Nanobody side chains at the surface of RimI

A tyrosine sits on a strand of the ribosomal protein S18 acetylase RimI from Eubacteriales, beside a pocket lined largely with aromatic residues. That site was the target for a 118-residue nanobody.

Target: MDFQVIRATREFAFDMGYVHSCSWQEAYTGIIPDEIIKTFTPENRAKIFLDVLENPLEEYYLFKVDDRPAGIASLAKSHEKNMPNYIGEIYSIYFHPDFWGTEVTQKGFQFCINRLKDLGFSEITIWVLNDNLRAKRFYERNGFKLDGNSKEIEIGVKLLEVRYSKRIL

Starting nanobody: QVQLVESGGGLVRPGGSLRLSCAASGSLYSANSVGWYRQAPGKQRELVARIESDDSTDYADSVKGRFTISRDNAKNAVYLQMNSLKPEDTAVYYCNAWRSRHFLGYYWGQGTQVTVSS

Co-folded model of the target and the binder:
């Protein structure tokens, strides 16, 4: 297995859109309204990444396995108001469903943790839809814990997000 | 889906003021940043001002000291106060919301025309 981490540029927007579309279709059927999920085509998501990657506000990454797009992530300092400077955030992390439950998800996730540590953060937060049980179990296996914070997000319908956190050394 | 609606554009004389408003059908609180961009005829779209979720702001050099971006969470709106307007400020002004978590993406409004002339 040849696992690559690529700092994303506009060149990779279509690969990122493909992974995002595939992951969302599998992860959020039954949670997010079908009419919303149907609009998250590879092409539509690629257009979003073309915009974002022109002047990115966060660090964006593409993970590849044997030249296949396998995962995407974004990370930076916490987006939340009044958070201490030592708190970083994995803003998003998604893997193509073919790689779920494989070492690929672990490698990509560990890269994000290590990168945030290298950037000087000592604690990491992740927001996740409360109904995304697969992601919640994955974060818990990696030592993240619910920290009691939650908020609503609207993706065609009101959904609950919950925050996980982990101190890193 | 979030829909963004701009208002407050119009015709104003040089030296005048306008306040642009960006309202959303969904919560702007979930947006990591909200910004104003403008596009003059024959020019590329450019960032004017941006406000982050932690209320930090960024401005184009050409508008610093004259324009102020602000957020009103109670009204679910972001504003651009434009003072000391110049003919060079003539453009279509667009509101933009970046929802970075979950890769939800950029959302753009339809634009509002600002014209500065005698």

All structures and binding outcomes here came from computer models, and none was measured. Residues are numbered sequentially along each chain, without an antibody numbering scheme.

The tyrosine was the target's Y91. The nanobody's CDR3 loop lay across it and entered the pocket, while CDR2 approached the target's K77, H79 and K81. Each variant was built on the best design so far, called the reference. Mutations always refer to the nanobody, and the residues they touch belong to the target.

The first variant was F103→Y in CDR3. F103 filled the pocket, among the target's H20, F49, Y60, I72, A73, S74, S92 and Y94. The predicted loss was large, and the complex could not be modelled reliably. Tyrosine adds only a hydroxyl, so the pocket probably lacked either room or a hydrogen-bonding partner for it.

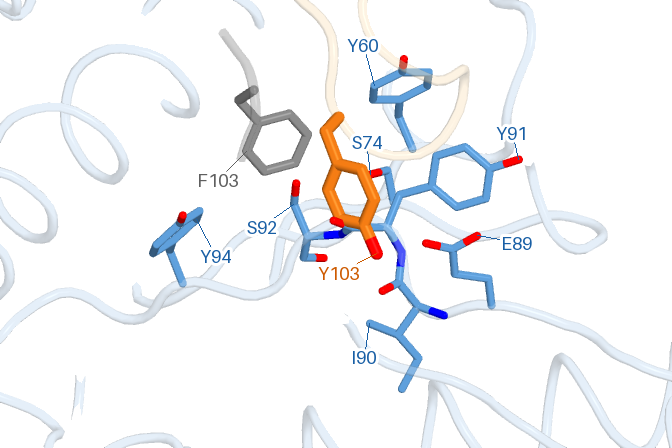
F103→Y laid onto the earlier pose near target Y60, S74 and S92, with the old side chain gray, the new one orange and target residues blue. In every panel, a dashed line is a polar contact in that particular model; the description keeps to bonds found in a majority of the models.

F103→Q + G105→N changed the same pocket residue and a CDR3 glycine that grazed the target's R45 and I48. This variant ranked worse, and its placement was uncertain. Glutamine may have filled the greasy pocket poorly, although losing glycine's flexibility could also have contributed.

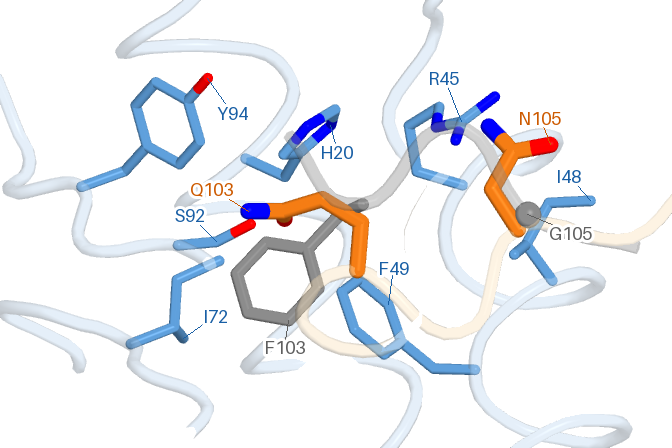
F103→Q + G105→N laid onto the earlier pose near target H20, R45, I48 and F49.

In E52→N + S100→P, the CDR2 glutamate had only brushed the target's L57, while the CDR3 serine lay against Y91 and made a backbone hydrogen bond to S92. The pair was predicted to strengthen binding and became the reference. N52 found no lasting partner, but P100 rested on both E58 and Y91. Proline may have stiffened the loop, or removing a negative charge may have suited this acidic region.

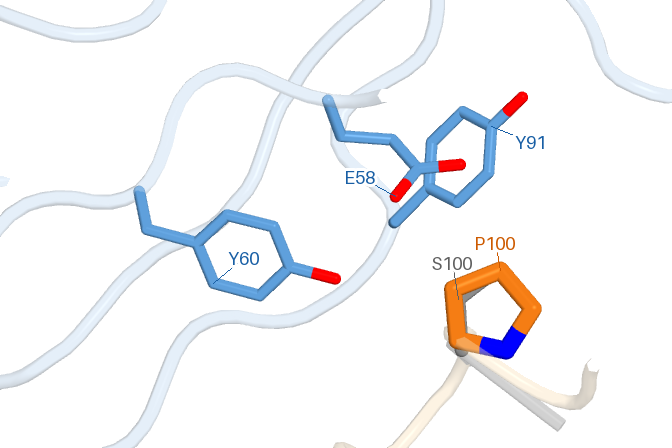
S100→P with target E58, Y60 and Y91.

Next came S53→N + W98→L + L104→I. S53 in CDR2 hydrogen-bonded to the target's H79 backbone. In CDR3, W98 covered V52, L57 and E58 and hydrogen-bonded to E58, and L104 touched I155. The combination was expected to hurt. I104 added contacts with W24 and R45, but N53 lost its hydrogen bond and L98 kept only V52. Giving up the broad tryptophan ring was one plausible cost.

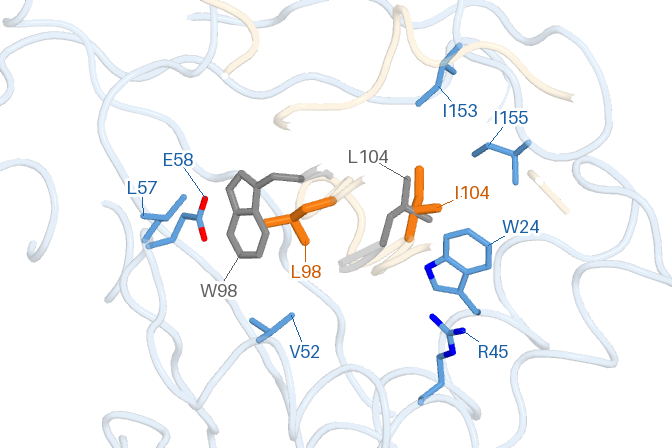
L104→I and W98→L with target W24, V52, L57, E58 and I155.

P100→R + R101→H + H102→W rewrote the middle of CDR3. P100 had touched the target's E58 and Y91, R101 had a salt bridge to E161, and H102 hydrogen-bonded to H20, S92, Y94 and E161. The variant ranked far worse and gave no dependable structure. Larger side chains at 100 and 102 may have crowded this closely fitted stretch.

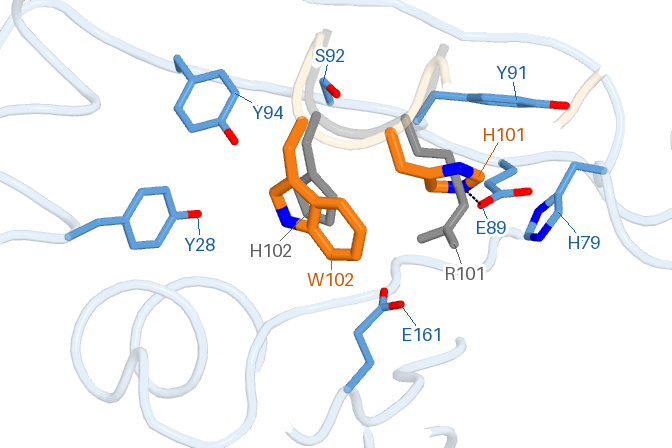
H102→W and R101→H with target Y28, H79, Y91, Y94 and E161.

F103→H + L104→D replaced the pocket phenylalanine and the leucine against the target's I155. Binding was predicted to weaken sharply, with no trustworthy pose. Both mutations put polar groups on nonpolar surfaces, where shedding water was probably costly.

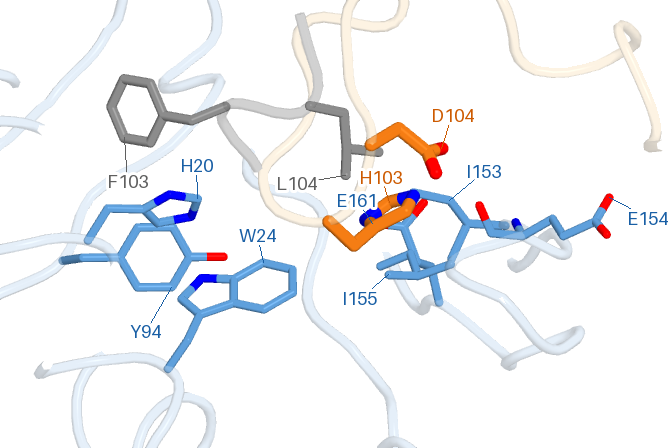
F103→H + L104→D laid onto the earlier pose near target H20, W24, Y94 and I155.

P100→F + F103→L + G105→V altered the proline on the target's Y91, the pocket residue, and the glycine near I48 and V52. The result was a predicted loss, with the binding geometry unresolved. All the replacements were hydrophobic, which suggests that the loop needed a particular shape as well.

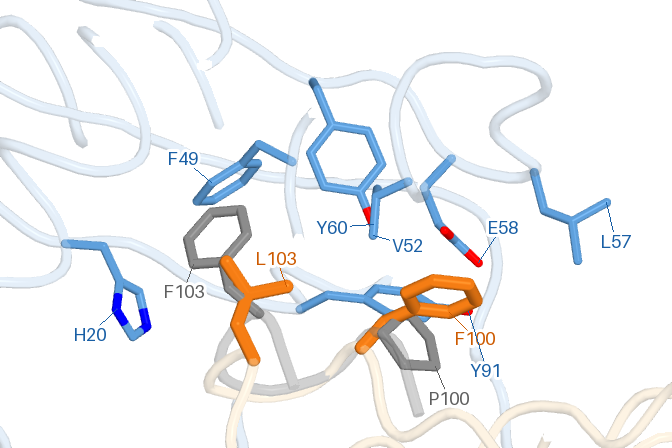
F103→L and P100→F with target H20, F49, E58, Y60 and Y91.

R50→W changed a CDR2 arginine that made only glancing contact with the target's L57. It was predicted to be harmful. W50 gained no stable contact, and in CDR1 the nanobody's S27 and S30 lost their hold on the target's E154 and I153. Arginine's charge may have suited the acidic surroundings, or the bulky ring may have nudged the nanobody aside.

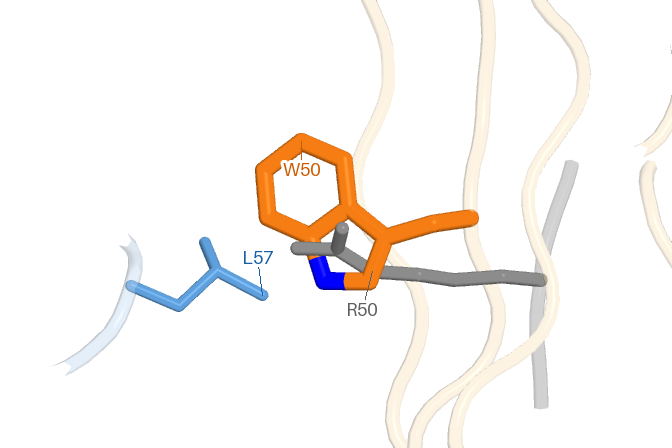
R50→W with target L57.

S30→D replaced the CDR1 serine lying against the target's I153. This was a predicted gain, and it was carried forward. D30 still touched I153, while the nanobody's S27 stopped packing against E154, so the contacts did not explain the improvement.

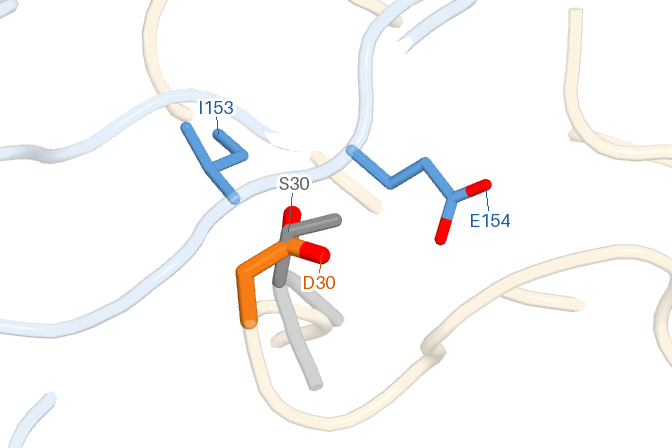
S30→D with target I153 and E154.

R101→T shortened an arginine that touched the target's H79 and Y91 and paired with E161, but also lay near the positive K151. The variant ranked worse. T101 only skimmed its neighbors, and the nanobody's Q1, S27 and N32 lost contacts too. In this pose, losing the salt bridge and packing apparently outweighed any relief from repulsion.

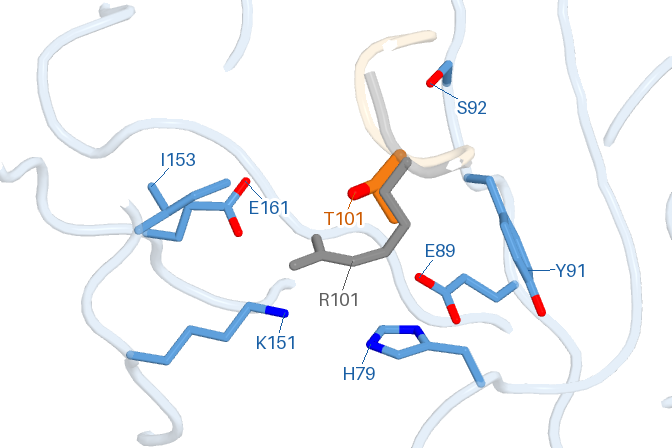
R101→T with target H79, Y91, K151 and E161.

D54→S + R101→T + L104→F combined that mutation with changes to a CDR2 aspartate lacking a regular partner and to the leucine on the target's I155. The set was predicted to be helpful and became the reference. The pose shifted: S54 hydrogen-bonded to the S78 backbone, T101 lay on Y91, and F104 reached W24 and F40 as well as I155. The nanobody's D30 also formed a salt bridge with K151. Since R101→T alone had ranked worse, the gain probably depended on one or both companions, perhaps through the larger ring filling an aromatic patch.

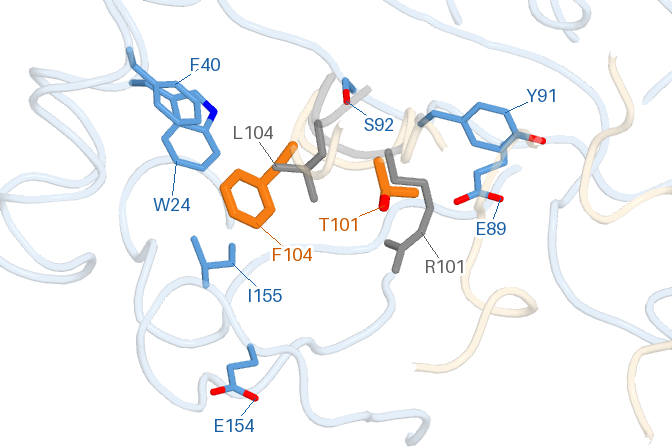
R101→T and L104→F with target W24, F40, Y91 and I155.

Y29→S + D58→A removed a CDR1 ring resting on the target's K81 and a CDR2 aspartate at the fringe of N55 and L57. Predicted binding was essentially unchanged, and the reference was kept. S29 lost K81, A58 stayed marginal, and the nanobody's framework Y37 picked up the target's D51. A loss and a gain may have cancelled.

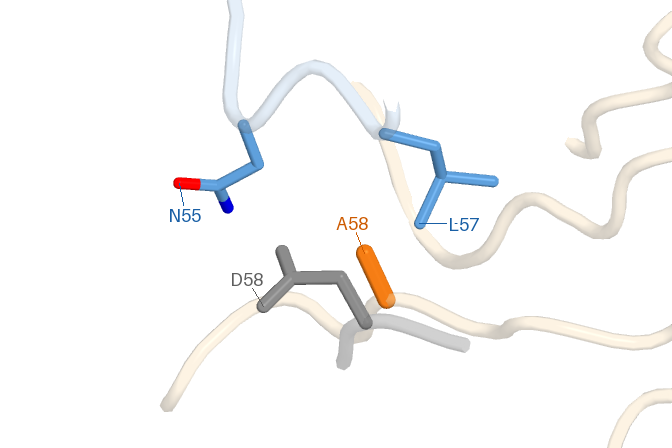
D58→A with target N55 and L57.

Y29→S was then tested alone, again removing the ring from the target's K81. It was expected to hurt. Serine made no sustained contact, and the nanobody's L47 left the target's E54. The tyrosine's packing against lysine therefore seemed useful, and D58→A had probably compensated in the previous variant.

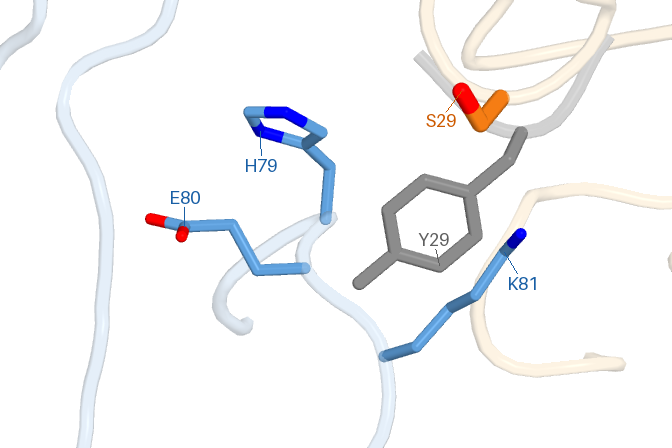
Y29→S with target H79, E80 and K81.

R50→F + I51→L changed neighboring CDR2 residues. In the shifted pose, R50 hydrogen-bonded to the backbone of the target's D51, E54 and N55 and lay against L57, which I51 only grazed. A large predicted loss followed, and no convincing complex emerged. Phenylalanine's side chain cannot donate those hydrogen bonds, a likely cause, though I51→L was never tested separately.

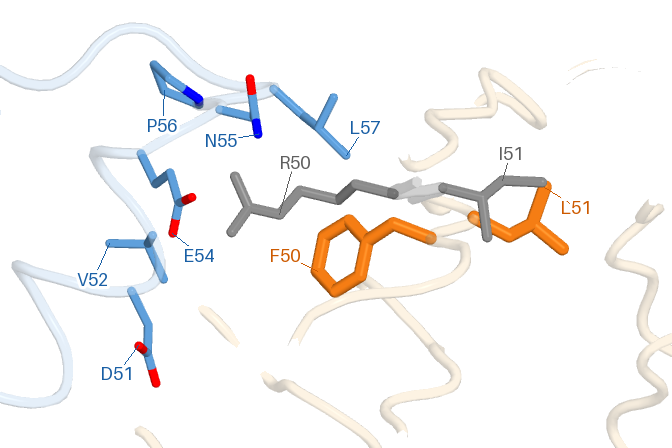
R50→F + I51→L with target D51, E54, N55 and L57.

Y29→R + R50→K + F104→T altered the ring on the target's K81, the backbone-binding arginine, and the ring against W24, F40 and I155. This variant ranked worse. R29 scarcely reached K81, K50 kept L57 but bonded only to E54, and T104 lost I155. Any of these could have mattered, but lysine's reduced bonding suggested that arginine offered more than a positive charge.

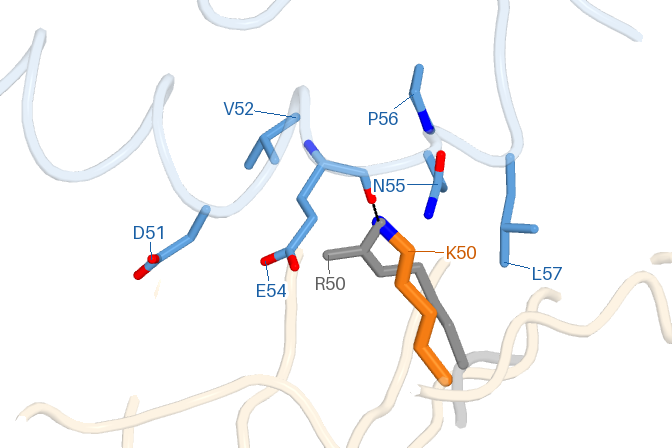
R50→K with target D51, E54, N55 and L57.

D30→N + R50→Y + P100→S replaced the salt-bridge partner of the target's K151, the same arginine, and the proline on Y91. The combination was predicted to weaken binding greatly, and its pose was unreliable. Losing the charge pair, arginine's hydrogen bonds and proline's rigidity may each have played a part.

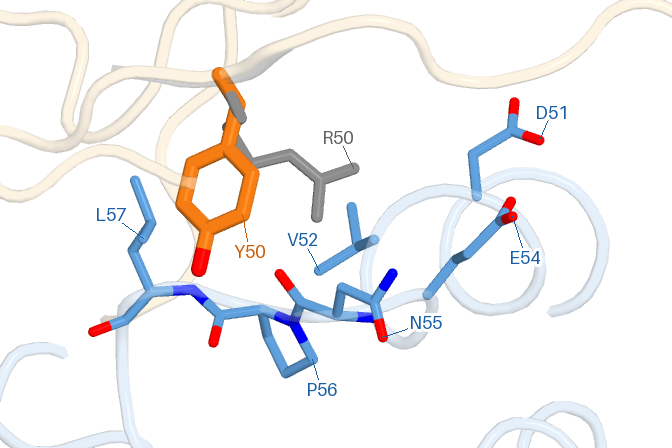
R50→Y laid onto the earlier pose near target D51, E54, N55 and L57.

S56→Y enlarged a CDR2 serine that just reached the target's L57. The outcome was a predicted loss. Y56 did settle against L57, and some other contacts appeared, but the nanobody's A31 and L47 lost the target's H79 and E54, and R50 lost its bond to D51. Accommodating the ring seems to have disturbed more useful interactions.

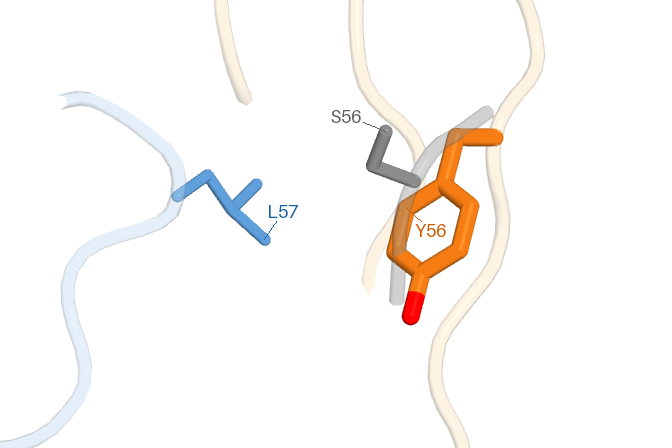
S56→Y with target L57.

R99→E + F103→H + Y106→L changed CDR3 throughout. R99 had touched the target's I153 and paired with E161 near K151, F103 occupied the pocket, and Y106 lay on I48 and hydrogen-bonded to D51. The variant ranked far worse and could not be placed with confidence. Glutamate would be expected to repel E161, histidine to suit the pocket poorly, and leucine to forfeit the hydrogen bond.

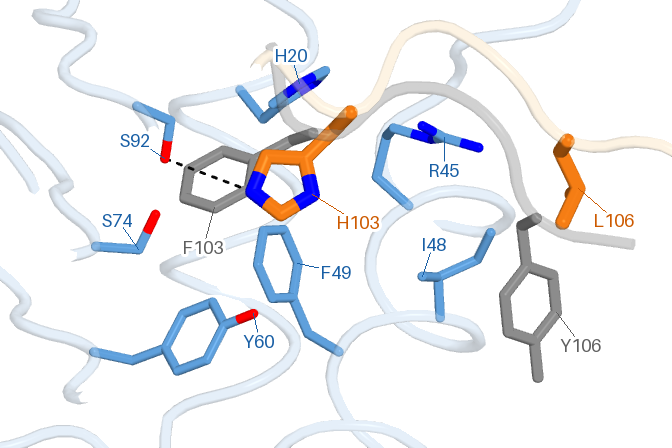
F103→H and Y106→L with target H20, I48, F49, Y60 and S92.

The best design carried S30→D + E52→N + D54→S + S100→P + R101→T + L104→F. It ranked far better than the start, and its interface was modelled with confidence.

Final nanobody: QVQLVESGGGLVRPGGSLRLSCAASGSLYDANSVGWYRQAPGKQRELVARINSSDSTDYADSVKGRFTISRDNAKNAVYLQMNSLKPEDTAVYYCNAWRPTHFFGYYWGQGTQVTVSS

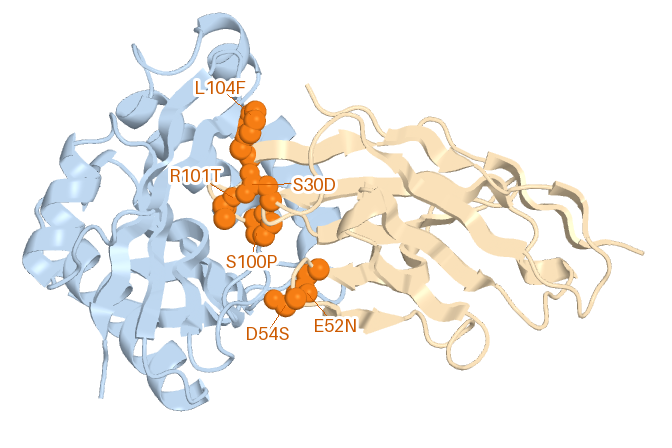
The final complex, with the target pale blue, the nanobody pale orange and side chains differing from the start as orange spheres.

For this target, the predictions favor a CDR3 anchored by phenylalanine at 103, in the pocket around the target's F49, Y60 and Y94. Every variant replacing it ranked worse, even tyrosine alone. They also favor a loop with proline at 100 on the target's Y91, histidine at 102 bonded to E161, and phenylalanine at 104 against W24, F40 and I155, although these positions were only tested in combinations. The nanobody's W98 and Y106 covered the helix bearing the target's I48 and D51, and its R99 paired with E161.

Around that core, the predictions favor arginine at 50 to bond with the target's backbone, aspartate at 30 near K151, tyrosine at 29 on K81, and small polar residues at 53 and 54 beside H79 and S78. They argue against polar replacements at 103 and 104, aromatic rings at 50 or 56, and shortening R101 without accompanying changes.